The binder covers a surface of the damage-inducible protein DinB from Ignavibacteria where helices, strands and loops meet. The helices present histidines beside nonpolar side chains, the strands are largely hydrophobic, and the loops carry several charged and polar groups. Nothing here is measured: structures and binding effects alike are computational predictions.

Target sequence: MKRIQSIKMQYDQIAKNARKTIERVPDDKFSWKPHEKSFSMGDLATHIANLQTWINMSLDSDKFDMHPVDGERVQSPKASNQKELIELFDRSFESAKKCLESTPDEKLDENWSLLNQGQVLFTMPKISVVRTFVLHHLIHHNAQLGVYLRLNDIPVPAIYGPSADEDIMH

Starting sequence of the 79-residue minibinder: WQEELRKAREKAKKVAKDADDFFDRMMDAVREAVQKLQEKAKKNPELKEEVYGQILSIAYWVFDFGAEFNYNEDEILSQ

This is the structural model for those sequences.
């Protein structure tokens, strides 16, 4: 199996698991935080949705400047409620899936750079961007969001096995 | 690099003129931290894998910092 096909299969599963968690976020908890230094539940869920856009941004170009020299600092879309969050997640998912379907395996070896003010912060192979910034990051924040749900007495979905609230087989 | 970014944040809070200036100062600190790690790997080839892992951790931090700043810059500046 080629690396790009393995990544497509992994992304499909990981994103679908994140979708299960995101759809549990209620409107009245969007501003809730476990600590003043933490993401709010809404911001964490929005961040999860926006992580998917880095599939396109890393595979369809060789660089991204967060604050171009002659431009405004780039800002990601914000979701203010569950409807907007789901729309953002699903739109980003479909765009990322199409991108992965059209990407030849050898593109994963090409370099990608993150810039600010025209200066390179770091450069790494596109496969590392996809695996680290998207796949691993989604898993990490999805688990984090699950803890947020538990702290608010919201049922946690079954992901890699039963949760206290759900049984995958039952 | 974690301590270096923590010190850079404290300094940037004191001297930054606005939110964009604060962000740019933090990204300058990131760039310097990465350059320092890359120089370390050049001088010590046996540390190449460890240095790569540290650069991945910085990149991971940058994405979370960027997202948090995008959603809540006033709170970050006040911390």
């Amino acid at each position: 199996m080629k690396r790009i096909q393995s990544i497509k299969m992994q992304y499909d599963q990981i994103a679908k698991n994140a979708r299960k968690t995101i759809e549990r976020v209620p409107d009245d908890k969007f501003s809730w935080k476990p600590h003043e230094k933490s993401f709010s539940m809404g911001d964490l869920a929005t961040h999860i949705a926006n992580l998917q856009t880095w599939i396109n941004m890393s595979l369809d170009s060789d660089k991204f400047d967060m604050h171009p020299v002659d431009g405004e600092r780039v800002q990601s879309p914000k979701a203010s409620n569950q409807k907007e969050l789901i729309e953002l997640f699903d739109r980003s998912f479909e765009s990322a899936k199409k991108c992965l379907e059209s990407t030849p395996d050898e593109k994963l070896d090409e370099n990608w750079s993150l810039l600010n003010q025209g200066q390179v912060l770091f450069t790494m192979p596109k496969i590392s961007v996809v695996r680290t910034f998207v796949l691993h990051h989604l898993i990490h924040h999805n688990a984090q969001l699950g803890v947020y749900l538990r702290l608010n007495d919201i049922p946690v979905p079954a992901i890699y096995g039963p949760s206290a609230d759900e049984d995958i087989m039952h | 690099w974690q301590e270096e970014l923590r010190k850079a944040r404290e300094k940037a809070k004191k001297v930054a003129k606005d939110a964009d200036d604060f962000f740019d100062r933090m990204m300058d600190a990131v760039r310097e931290a990465v350059q320092k790690l890359q120089e370390k790997a050049k001088k010590n080839p046996e540390l190449k894998e460890e240095v790569y892992g540290q650069i991945l951790s910085i990149a991971y931090w940058v994405f979370d910092f960027g997202a948090e700043f995008n959603y809540n810059e006033d709170e970050i500046l006040s911390q």

The binder meets the target mainly through its second and third helices. Every change is made in the binder, and each mutant is compared with the parent sequence, the best design up to that point.

## Mutant 1: F23E + L56H

Predicted binding deteriorates after F23E + L56H. In helix 2, binder F23 lies against target M66, R73 and N116. Glutamate pairs with R73 but gives up the other two. In helix 3, H56 keeps the leucine's contacts with target M124 and T132 and adds S128. The new salt bridge may be poor compensation for the lost aromatic packing.

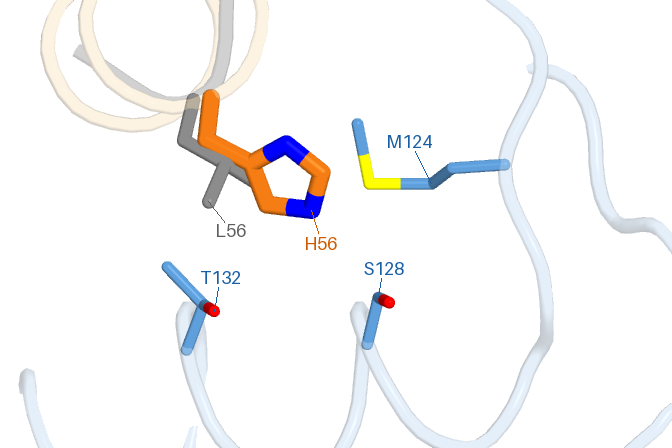
L56H beside target M124, S128 and T132, with the old side chain in gray, the new in orange and target residues in blue. Dashes in these pictures mark polar contacts in a single prediction; only those that persist from model to model count as bonds in the text.

## Mutant 2: F23Y + R31Y

With F23Y + R31Y, the binder is predicted to hold the target more loosely. Y23 still touches target M66 and R73, but not N116. Farther along helix 2, Y31 rests on target Q119 without the arginine's hydrogen bond. Either loss could be responsible.

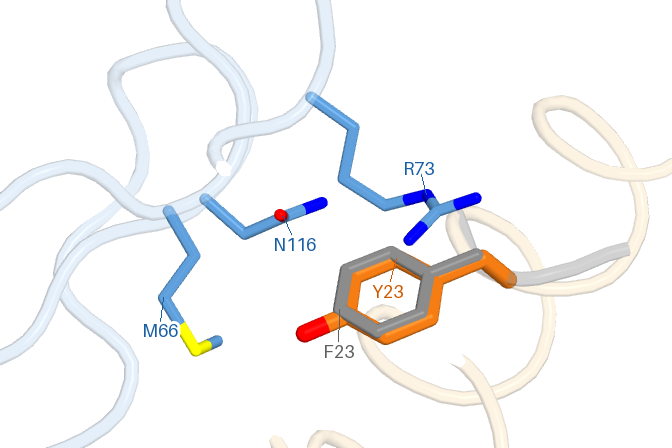
F23Y with target M66, R73 and N116.

## Mutant 3: A59R + D64M

The computed verdict on A59R + D64M is greatly reduced binding. Binder D64, in helix 3, hydrogen-bonds to target H47, H137 and H141. Methionine cannot replace these bonds and merely touches H137. Arginine puts a long, charged side chain where A59 fits against target F122 and F133; it loses F133 and reaches M124. The binder shifts on the target.

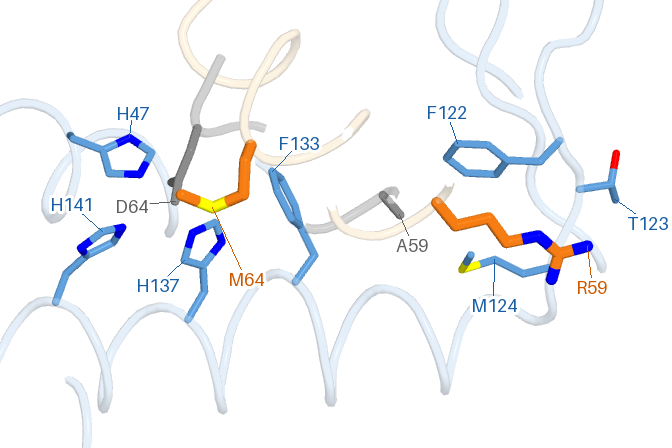
D64M and A59R with target H47, H137, H141, F122 and F133.

## Mutant 4: D20Q + Y71D

D20Q + Y71D is expected to weaken the complex. Neutral Q20, in helix 2, stays against target H67 but loses the salt bridge to R73. In helix 3, binder Y71 contacts target F39, D43, T46 and K78 and hydrogen-bonds to N50. Aspartate retains only D43, which probably repels it.

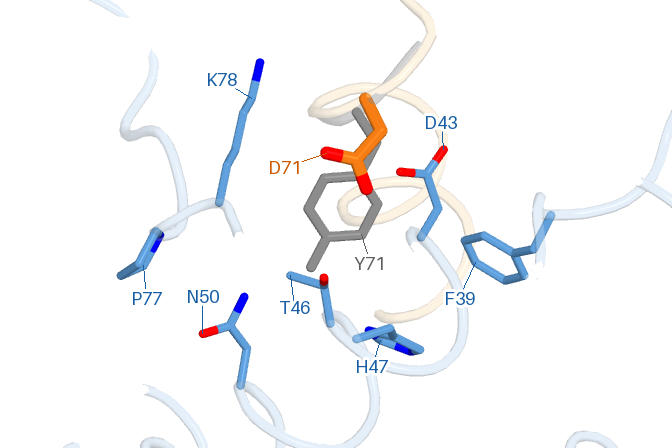
Y71D with target F39, D43, T46, N50 and K78.

## Mutant 5: A19I + D20E

Modelled binding declines after A19I + D20E. Binder A19 only grazes target R73, and isoleucine finds no lasting partner. E20 preserves the salt bridge to R73 but leaves target H67, suggesting that length matters here as well as charge.

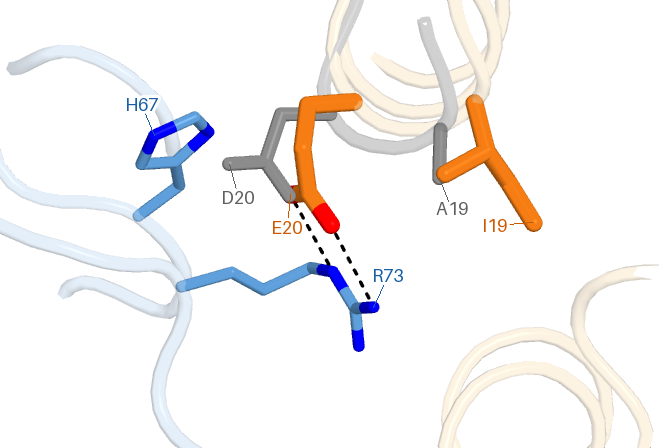
D20E and A19I with target H67 and R73.

## Mutant 6: F23L + A59I + Y71L

Once F23L + A59I + Y71L is introduced, the predicted hold on the target is much looser. L23 touches only target R73, and L71 keeps only F39 and D43. I59 adds target M124 to the alanine's contacts. All three side chains are hydrophobic, so the loss may reflect shape, though no single change can be blamed.

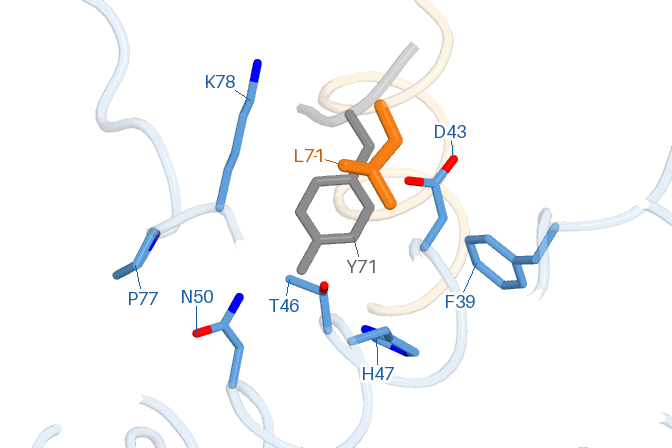
Y71L with target F39, D43, T46, N50 and K78.

## Mutant 7: D20E + A59L

For D20E + A59L, the prediction is reduced binding. This time E20 keeps target H67 and loses the R73 salt bridge, again holding just one of the aspartate's two partners. L59 meets target F122 and F133 as alanine does, so its extra bulk brings no new partner.

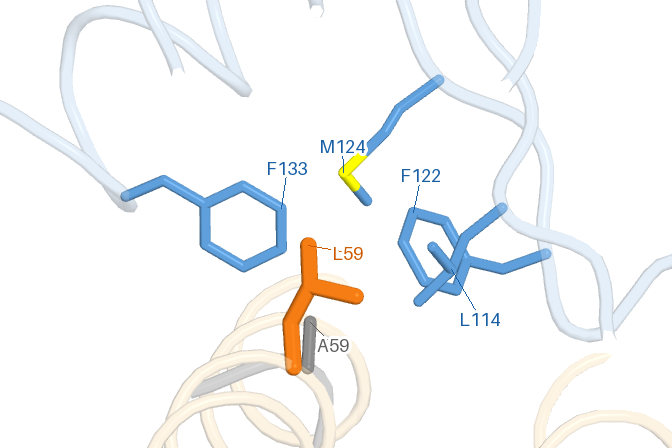
A59L with target L114, F122, M124 and F133.

## Mutant 8: L56K + Y60N + N70I

L56K + Y60N + N70I should weaken the modelled complex severely. Binder L56 and Y60 cover target M124, T132 and H137, whereas neither lysine nor asparagine stays in contact. I70 touches target K37 in place of Q75 and loses the hydrogen bond to the S76 backbone. Helix 3 thus loses contacts at both ends of its binding face.

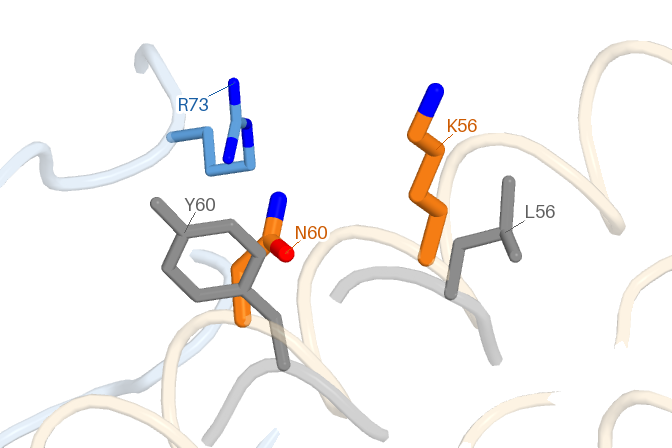
Y60N and L56K with target R73, the old binder laid onto the new pose.

## Mutant 9: F23K + D64P + A67S

Predicted binding deteriorates sharply after F23K + D64P + A67S. K23 brings a positive charge close to target R73 and leaves M66 and N116. Proline removes the hydrogen bonds from binder position 64 to the target histidines and may distort helix 3. S67 loses the alanine's packing against target F39 and H47, and the binder moves.

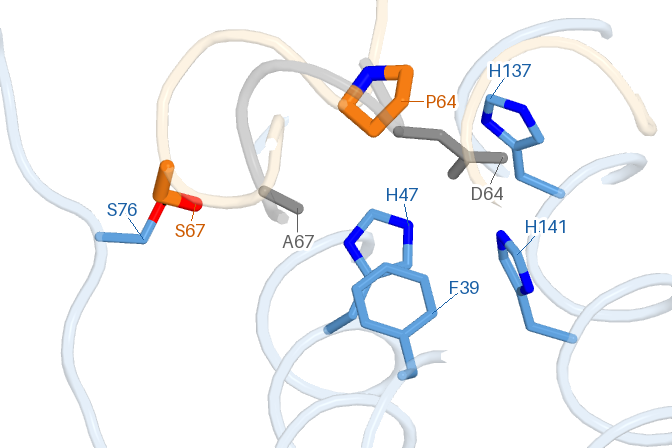
A67S and D64P with target F39, H47, S76, H137 and H141.

## Mutant 10: Y60D + F63V

With Y60D + F63V, the binder is predicted to bind more tightly. D60 gives up target T132 but stays against H137, while V63 keeps the phenylalanine's partners, target W54, F133 and H137. Smaller side chains may seat helix 3 more easily, and a carboxylate may suit the histidine, but the contacts alone do not explain the gain. Both changes enter the parent sequence.

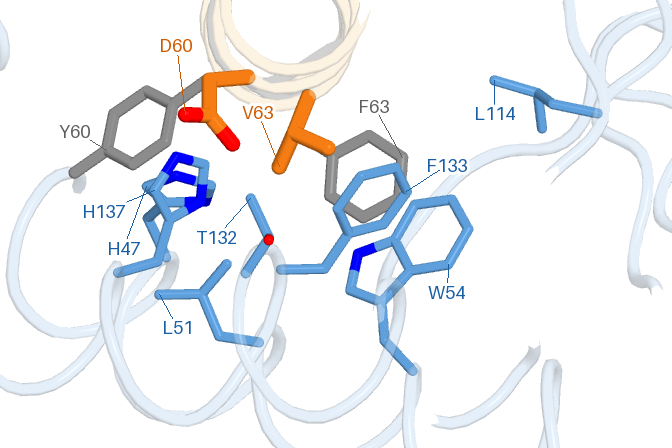
F63V and Y60D with target W54, T132, F133 and H137.

## Mutant 11: A19P + L56Y + N70D

The computed verdict on A19P + L56Y + N70D is essentially unchanged binding. P19 makes no lasting contact. Y56 keeps target M124 and hydrogen-bonds to S128, but binder Y52 loses its own bond to that serine. D70 adds a salt bridge to target R73 and hydrogen bonds to S76 and K78. These gains may be offset by proline in helix 2. The parent sequence is retained.

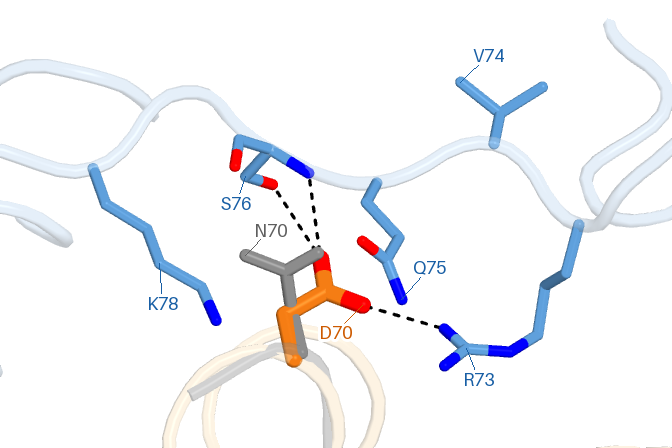
N70D with target R73, Q75, S76 and K78.

## Mutant 12: V34N + E68S

V34N + E68S is expected to loosen the complex. Binder V34, in helix 2, only brushes target L121 and F122. Asparagine hydrogen-bonds to the L121 backbone, but binder V30 loses its packing on that leucine, possibly a poor exchange on a hydrophobic strand. In helix 3, S68 touches target F39 as glutamate does.

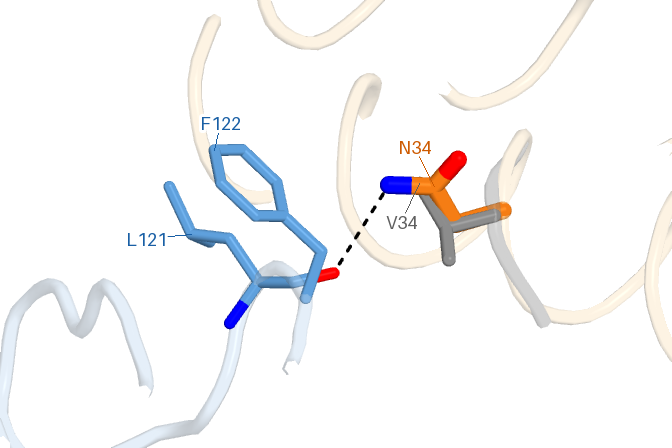
V34N with target L121 and F122.

## Mutant 13: F69M + Y71A + E75Q

Modelled binding improves after F69M + Y71A + E75Q. M69 has little of the phenylalanine's contact with target R73, and A71 keeps only target D43. In the following binder loop, E75Q removes both a salt bridge to target K33 and a likely repulsion from E36. Binder E73 gains a hydrogen bond to target Q75. Relief of crowding or repulsion may outweigh the lost contacts, and the tyrosine appears dispensable in this setting. All three changes join the parent sequence.

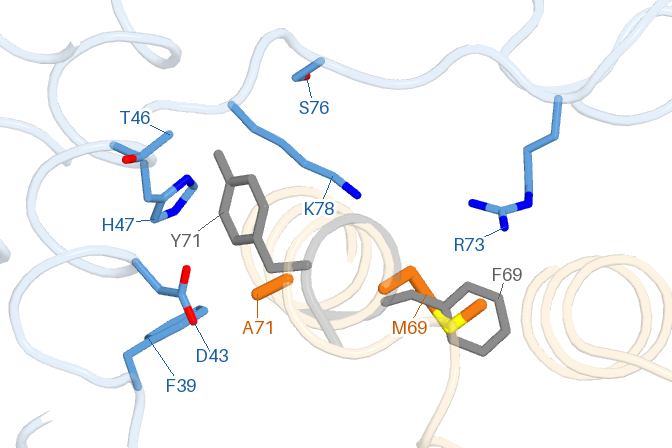
Y71A and F69M with target F39, D43, T46, R73 and K78.

## Mutant 14: D24M + E73A

Once D24M + E73A is introduced, predicted binding is far weaker. In the parent sequence, binder D24 in helix 2 hydrogen-bonds to target H67 and N116, and binder E73 engages target R73 and Q75. Neither methionine nor alanine can supply such polar bonds. The mutant has no reliable placement on the target, so its contacts are unknown.

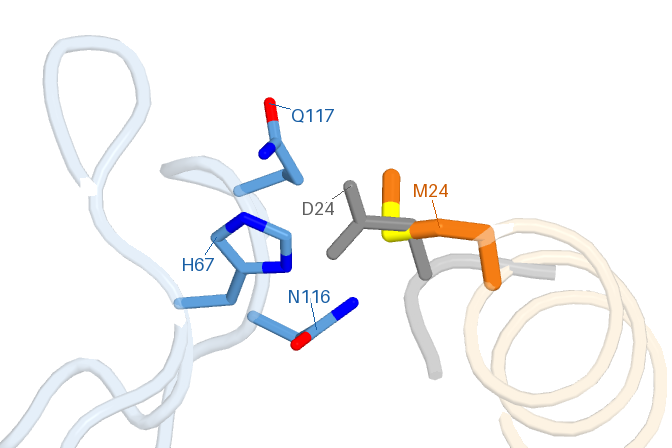
D24M with target H67, N116 and Q117.

## Mutant 15: M27K + A67L

For M27K + A67L, the prediction is greatly reduced binding. Binder M27, in helix 2, nestles among target M66, N116 and L121, a largely nonpolar site likely to disfavor lysine. Leucine may crowd the spot where binder A67 meets target F39 and H47. Both explanations are tentative, because this complex cannot be modelled with confidence.

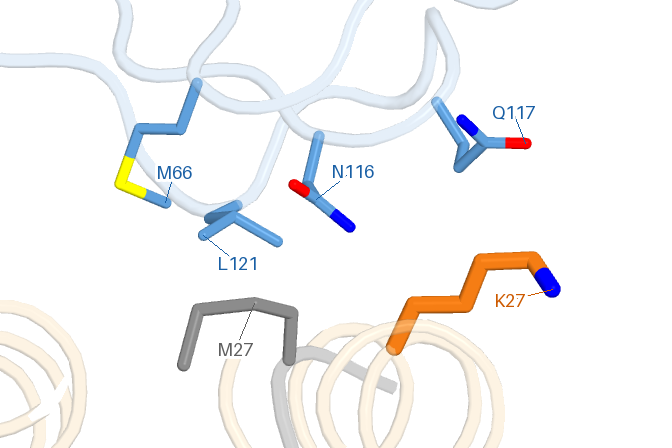
M27K with target M66, N116, Q117 and L121, the mutant laid onto the parent's pose.

## What the target asks of a binder

The best design is mutant 13, which carries Y60D + F63V + F69M + Y71A + E75Q. It has a confidently modelled interface and is predicted to bind better than the starting design.

Final sequence: WQEELRKAREKAKKVAKDADDFFDRMMDAVREAVQKLQEKAKKNPELKEEVYGQILSIADWVVDFGAEMNANEDQILSQ

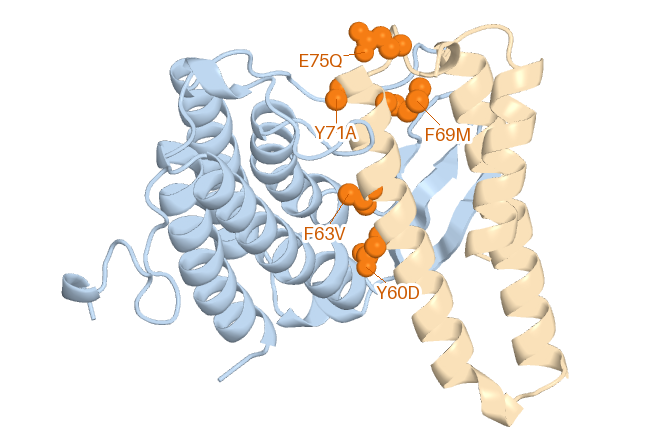
The final complex, with the target in pale blue, the binder in pale orange and the side chains that differ from the start as orange spheres.

Because the changes come in groups, the preferences at single positions are inferences. On binder helix 2, the predictions favor F23, M27 and V30 against the patch formed by target M66, N116 and L121. Polar side chains flank them: short acids at 20 and 24 for target H67, R73 and N116, and arginine at 31 for target Q119.

On helix 3, they favor D64 among the three target histidines, alanine at 59 and 67, and compact D60 and V63 near target H137. Toward the binder's tail, they favor M69, a small uncharged residue at 71, a hydrogen-bonding one at 70, an acid at 73 for target R73, and neutral glutamine at 75.

The predictions argue against added bulk at binder positions 59 and 67, lysine at 23, 27 or 56, an acid beside target D43, and removal of the carboxylates at 20, 24 and 64. On this surface, fit and charge matching appear to count for more than the sheer extent of contact.